Researcher: The target is a type II toxin-antitoxin system HicB family antitoxin from Rubrobacter, possibly one domain of it: MEKRSETMRRFAVAIHPDPEDGGFVASIPSLPGVYGQGETEEEALEDVKAALEFTLESMAERGEELPAGDEIVRELAV

The starting nanobody, numbered sequentially along the chain, is: QVQLVESGGGLVQVGGSLRLSCVVSGSDISEYNVGWYRQAPGKRREMVADIYINGDIRYAGSVKGRFTISRDNAKKTSYLQMNNVKPEDTGVYYCRLLGPDAYWGQGTQVTVSS

Predicted structure:
């Protein structure tokens, strides 16, 4: 049997400094309530990825439609 | 000013039970994910349980089936019920509010004795 290839879903991640204790908070703007935290940006990214994976699994278990993922994100200088 | 105060830690025998509480002041907690984390000496702080804004609950594999997280938004309180505790559950337990910002409590020590 030919192995099936899955298309990866892509999500924009916002990462910003945690003003209280330092470190960083990560969020998924298109999925309110999905957050991560870490002492470094890399750790916050890993944490939000784990939260995202859990959230998608929970949605699938409830029979909810999974989001397709986010569009390309770009920065504007002002 | 947001403050989180954990309580209920202490000495517990292997196989025993303990209930931790986290009381929050200075904020409504209904718009935050609430979590319990723990740290043993020489190790990184690790997630134990998270309860999300939408009510979904995530547990670390090592505690699933033994620990139960809950929240009472009206009392601004989260609970961690620890059952059938093991030596590896020893550590400082912290509660955390996580939303656009993160807030941590000071921690409460749990020591599991054999």
């Amino acid at each position: 049997m030919e192995k099936r290839s899955e298309t990866m879903r892509r999500f924009a991640v916002a990462i910003h400094p945690d003003p209280e204790d330092g470190g960083f908070v990560a969020s998924i703007p298109s999925l309110p309530g999905v957050y991560g935290q870490g002492e470094t940006e890399e750790e916050a990214l890993e944490d939000v990825k784990a939260a995202l994976e859990f959230t998608l699994e929970s949605m699938a278990e409830r029979g909810e439609e999974l989001p397709a993922g986010d569009e390309i994100v770009r920065e504007l200088a002002v | 000013q947001v403050q989180l105060v954990e309580s209920g830690g202490g000495l517990v025998q292997v196989g025993g039970s303990l209930r931790l509480s986290c009381v929050v002041s200075g904020s409504d907690i209904s718009e935050y994910n609430v979590g319990w984390y723990r740290q043993a000496p020489g190790k990184r702080r690790e997630m134990v349980a998270d309860i999300y804004i939408n009510g979904d609950i995530r547990y670390a594999g090592s505690v699933k089936g033994r620990f139960t997280i809950s929240r009472d938004n009206a009392k601004k309180t989260s609970y961690l019920q620890m059952n059938n505790v093991k030596p590896e559950d020893t550590g400082v337990y912290y509660c955390r509010l996580l939303g656009p910002d993160a807030y941590w409590g000071q921690g409460t020590q749990v020591t599991v004795s054999s």

Modeller: All the structures and interface effects discussed here are computed predictions, not measurements.

Researcher: The first round makes D56A and I57A in the binder's CDR2. What happens?

Modeller: The pair is predicted to be deleterious. Binder D56 lies against target F54 and forms a salt bridge with target R62, while binder I57 only grazes F54. The variant has no reliable placement. Losing the charge pair is a plausible cause, though the mutations are not separated. The starting design remains the reference.

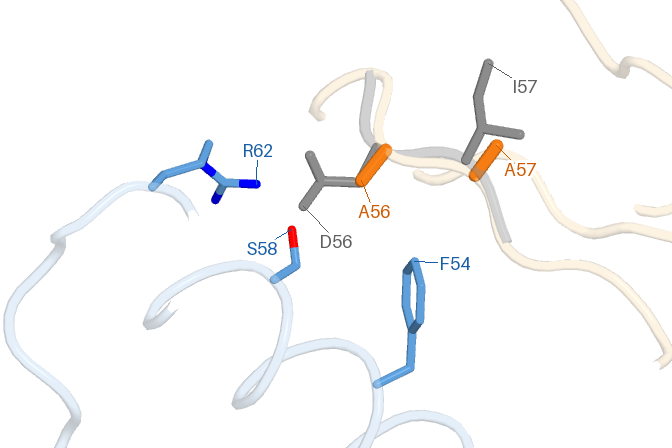
D56A and I57A near target F54, S58 and R62, with old side chains gray, new ones orange and target residues blue. Throughout, dashed lines are the polar contacts of just the one model drawn; the text counts only contacts that most of the models share.

Researcher: What about G99F in CDR3?

Modeller: It is expected to reduce affinity sharply. The glycine just brushes target V25 and Y35, and with phenylalanine no dependable binding mode emerges. There may be no room for a ring, or the loop may need glycine's backbone freedom.

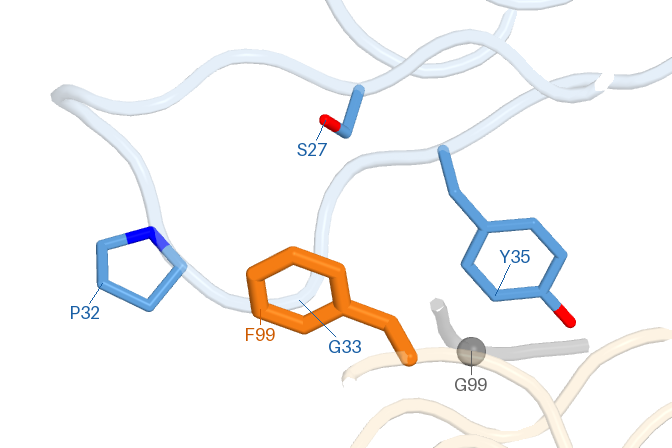
G99F with target S27, P32, G33 and Y35.

Researcher: And I53V, I57V and R58G in CDR2, with P100I in CDR3?

Modeller: That set is computed to be strongly unfavorable. The original isoleucines make only glancing contacts, but binder R58 rests on target F54, and binder P100 sits against target Y35 while its backbone hydrogen-bonds to target H16. Removing the arginine side chain could cost packing, but the variant's position is uncertain and no single mutation can be blamed.

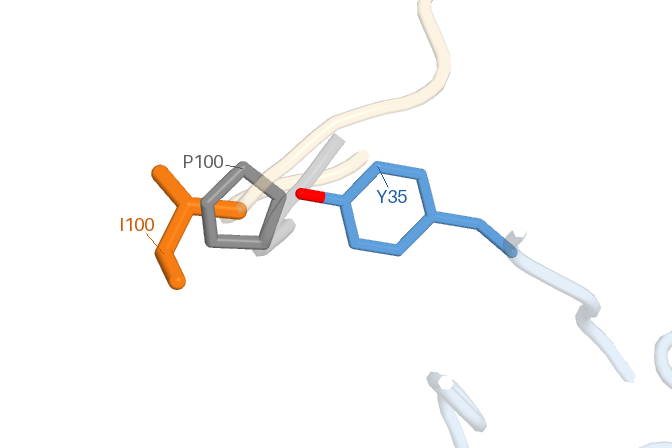
P100I beside target Y35, with the variant overlaid on the reference pose.

Researcher: How do R58M, R96S, G99F and A102K fare?

Modeller: This is expected to be a much weaker binder, with no convincing fit to the target. In the reference CDR3, A102 lies against target Q37, and R96 skims target Q37 and D47. G99F is already predicted to be damaging alone, so we learn little about the other mutations.

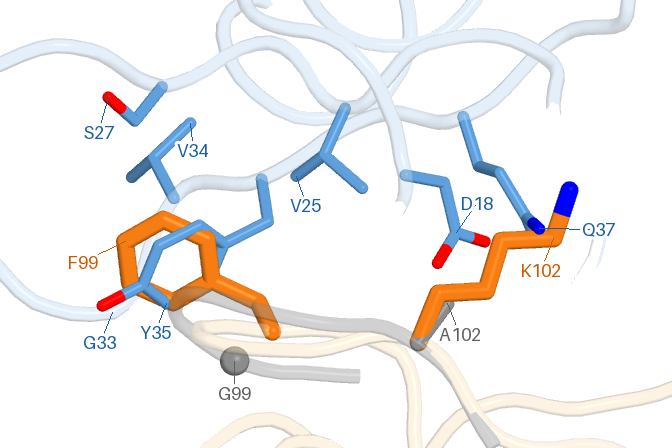
A102K and G99F overlaid on the reference pose, near target D18, V25, Y35 and Q37.

Researcher: What does I53F do alone in CDR2?

Modeller: It is predicted to be beneficial. Isoleucine hardly reaches target G33, whereas phenylalanine settles against both P32 and G33 in that target loop. A proline ring and the exposed backbone of a glycine offer a good surface for an aromatic ring, which probably explains the gain. I53F joins the reference.

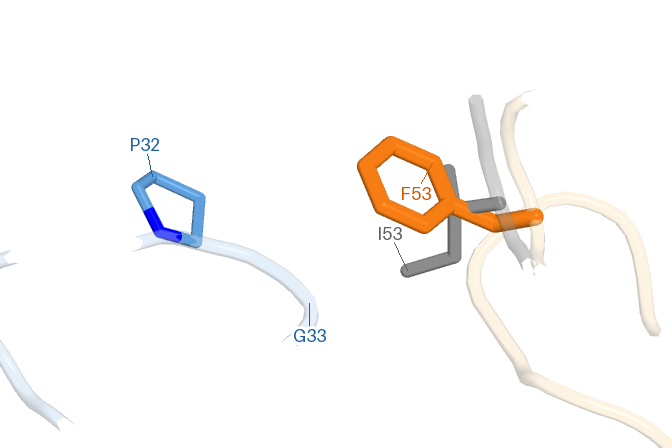
I53F with target P32 and G33.

Researcher: Next come R96K, L98F, G99R and P100Y, all in CDR3.

Modeller: Together they are predicted to be very harmful. In the current reference, binder R96 forms a salt bridge with target D47, and binder L98 lies across target Y35, G36 and Q37. The variant cannot be placed reliably. Larger side chains at 98, 99 and 100 may crowd that target strand, and the glycine is again lost.

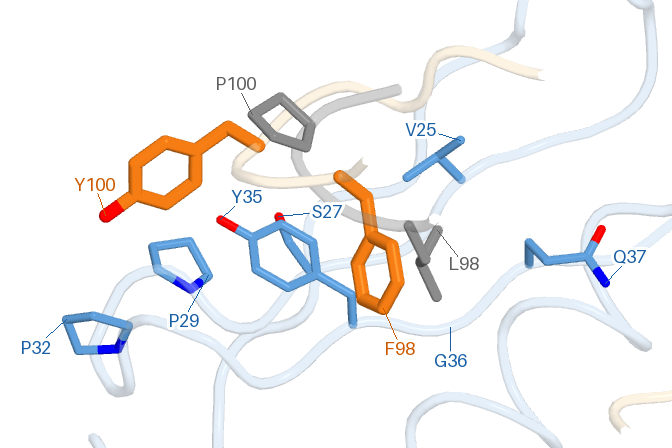
P100Y and L98F near target V25, Y35, G36 and Q37.

Researcher: What about Y52F with I57M in CDR2?

Modeller: These are expected to enhance affinity, and both enter the reference. Binder Y52 contacts target F54; phenylalanine keeps that contact and adds A51 on the same target helix. Position 57 only grazes F54 before and after. Dropping the hydroxyl may suit this nonpolar patch, although a contribution from methionine cannot be excluded.

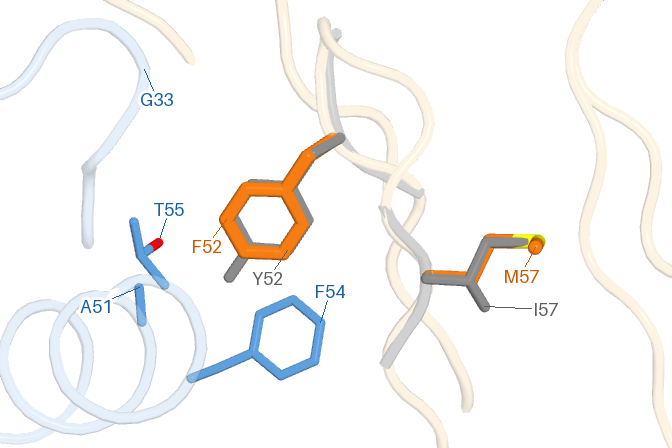
Y52F and I57M with target G33, A51, F54 and T55.

Researcher: And F52G, N54P, D56Y and A102G?

Modeller: The combination is computed to be highly unfavorable, and its binding mode is unresolved. It removes the ring against target A51 and F54, the charge paired with target R62, and the methyl group against target Q37. Binder N54 scarcely meets R62, but proline there could distort CDR2. Any of these might contribute.

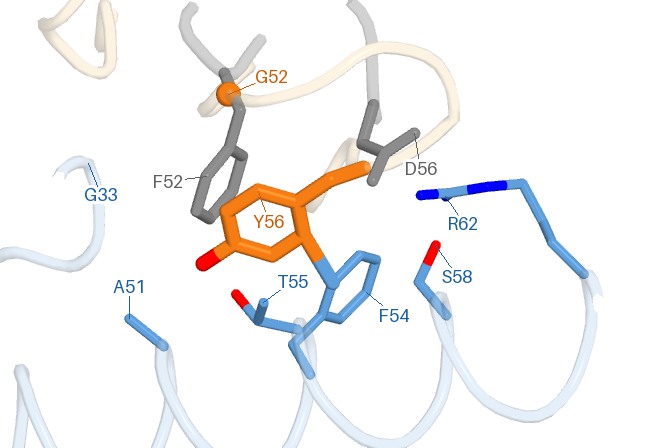
D56Y and F52G near target A51, F54 and R62.

Researcher: How does G99N fare?

Modeller: A much weaker binder is expected. Glycine's light contact with target V25 and Y35 gives way to a complex with no trustworthy arrangement. Asparagine is polar and smaller than phenylalanine, so the problem seems to extend beyond large hydrophobic groups.

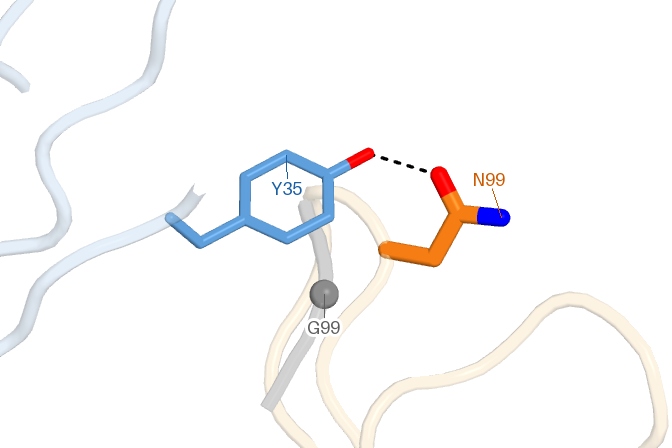
G99N beside target Y35.

Researcher: The next round combines F53Y in CDR2 with R96I, P100L and D101Q in CDR3.

Modeller: This set is predicted to be helpful, and all of it is carried forward. Binder Y53 stays against target P32 and G33. I96 trades the salt bridge with target D47 for packing against target Q37, while L100 keeps the backbone hydrogen bond to target H16 and the contact with target Y35. Binder D101 sits near target D18, another negative charge, whereas neutral Q101 just brushes target V25.

Elsewhere, binder framework Y37 gains a hydrogen bond to target Q37, while binder F52 and A102 lose their packing against target A51 and Q37, respectively. Relief of charge repulsion is a reasonable explanation, but no mutation is isolated.

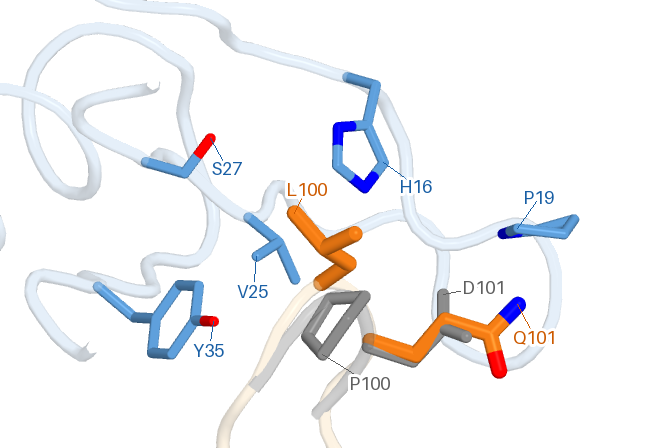
P100L and D101Q with target H16, P19, V25, S27 and Y35.

Researcher: What do R58K and I96V do?

Modeller: They are predicted to be strongly deleterious. Binder R58 now lies along target A51 and F54, and binder I96 against target Q37. Lysine keeps the charge but lacks the flat guanidinium group, and valine is a carbon smaller. Shape may matter, but without a credible placement, the contacts do not explain so large an effect.

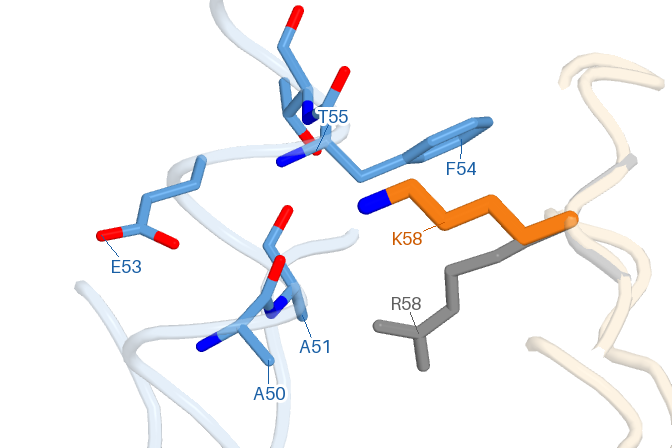
R58K overlaid on the reference pose, near target A50, A51, E53, F54 and T55.

Researcher: And M57A, L98T, G99P and L100Y?

Modeller: These are expected to reduce affinity greatly, and no clear docking emerges. Binder M57 has little contact to lose, but L98 and L100 hold CDR3 against the target strand around Y35. Changing both leucines while stiffening the backbone between them probably disrupts that fit.

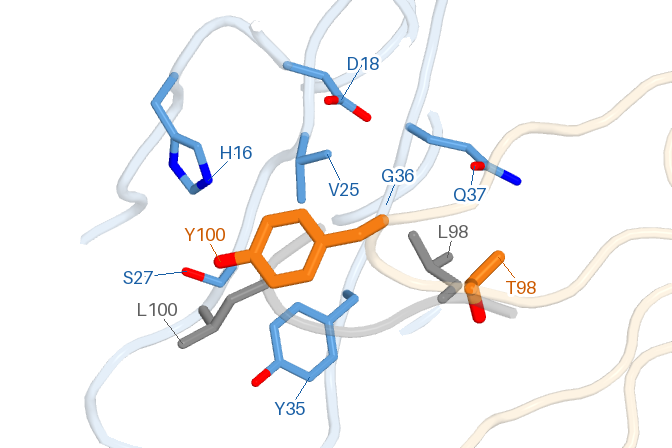
L98T and L100Y near target H16, Y35, G36 and Q37.

Researcher: What about F52V with L98T?

Modeller: The pair is computed to be very unfavorable. Valine replaces the ring against target F54, and a shorter, polar threonine replaces the leucine spanning target Y35 to Q37. The new contacts are uncertain, but both beta-branched side chains may fall short of those surfaces.

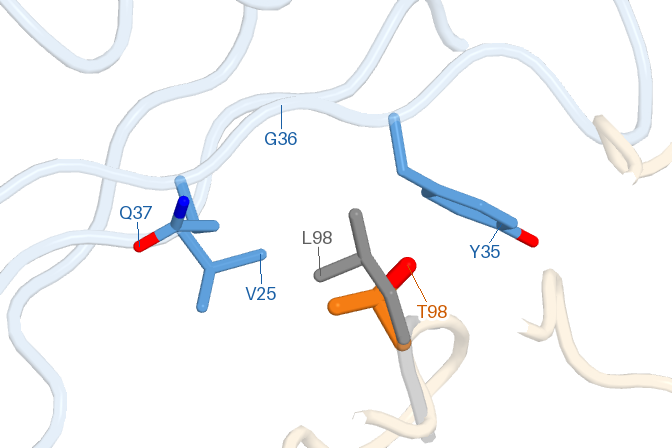
L98T overlaid on the reference pose, with target V25, Y35, G36 and Q37.

Researcher: How does L100D alone compare?

Modeller: It is predicted to be harmful. The backbone hydrogen bond to target H16 survives, but packing against target Y35 disappears. This suggests two separate jobs for the position: the main chain supplies the hydrogen bond, and a nonpolar side chain covers the tyrosine, which a short, charged aspartate does poorly.

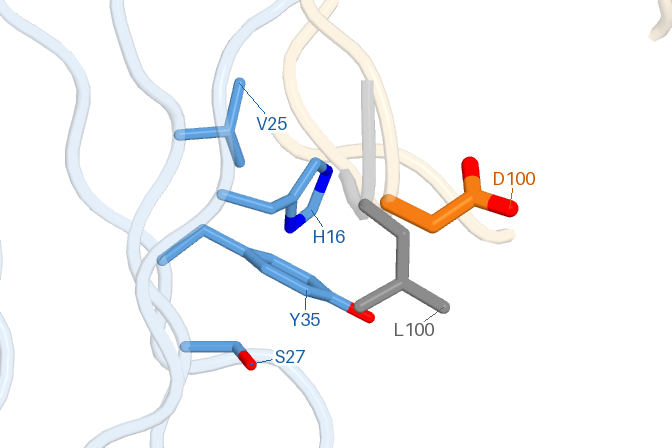
L100D with target H16, V25, S27 and Y35.

Researcher: And G99P by itself?

Modeller: That is expected to be a far weaker binder. Proline does press against target Y35, as does binder N33, and binder R44 adds packing with target E43. However, binder L100 loses its hydrogen bond to target H16, binder L98 leaves target G36, and binder Y37 switches its hydrogen bond from target Q37 to D47. Proline's constrained backbone appears to shift the loop and its surroundings.

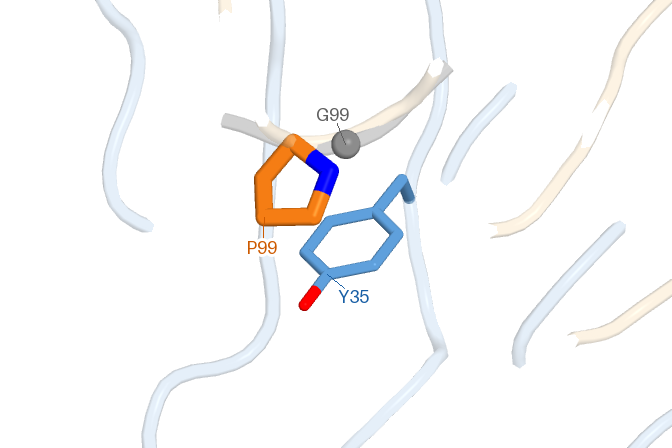
G99P beside target Y35.

Researcher: What does G99L do?

Modeller: It is predicted to be severely deleterious. Leucine rests against target Y35, which glycine only skims, so the contacts alone do not explain the result. With phenylalanine, asparagine, proline and leucine each disfavored, the likely requirement is glycine's small size or the backbone angles it allows.

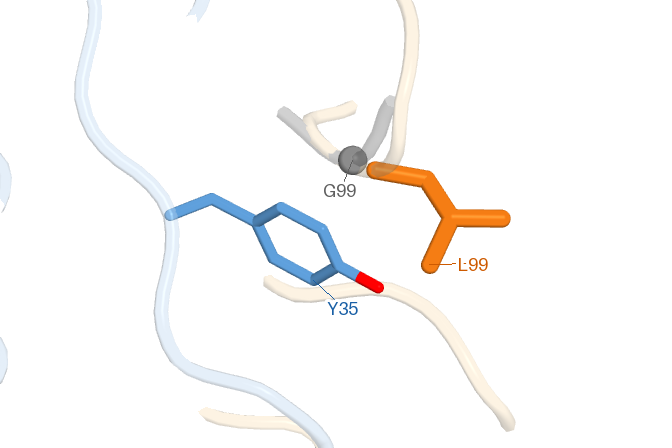
G99L beside target Y35.

Researcher: Which design comes out best overall?

Modeller: The one carrying Y52F, I53Y, I57M, R96I, P100L and D101Q. It is expected to be a much stronger binder than the start, though its modelled interface is only moderately confident. Its sequence is: QVQLVESGGGLVQVGGSLRLSCVVSGSDISEYNVGWYRQAPGKRREMVADIFYNGDMRYAGSVKGRFTISRDNAKKTSYLQMNNVKPEDTGVYYCILLGLQAYWGQGTQVTVSS

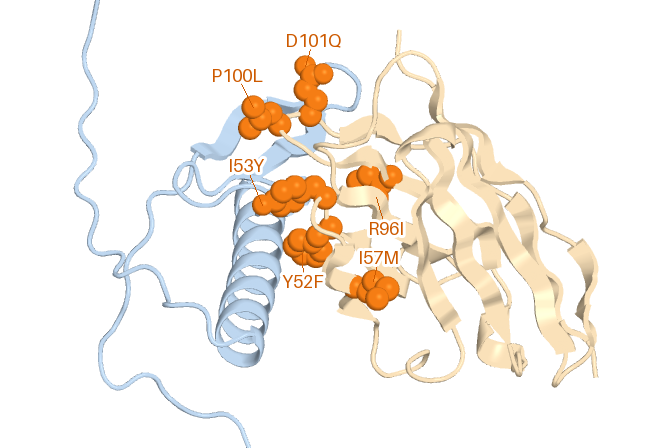
The final complex, with the target pale blue, the binder pale orange and side chains that differ from the start as orange spheres.

Researcher: So what does this target want from a binder?

Modeller: In CDR2, the predictions favor aromatic rings at 52, against target F54, and at 53, against target P32 and G33. They also favor keeping binder D56 paired with target R62, and binder R58 along target A51 and F54.

In CDR3, they favor nonpolar I96, L98 and L100 over the target strand from Y35 to Q37, glycine at 99, and a backbone at 100 that reaches target H16. A neutral residue at 101 may help near target D18. Binder N33, Y37, R44 and W104 complete the modelled interface with target G33, Q37 and E43, but are never varied.

The clearest things to avoid are replacing G99 and putting aspartate at 100. Trimming binder positions 52, 56, 58 or 98 also looks unfavorable, although that evidence comes only from combined mutations.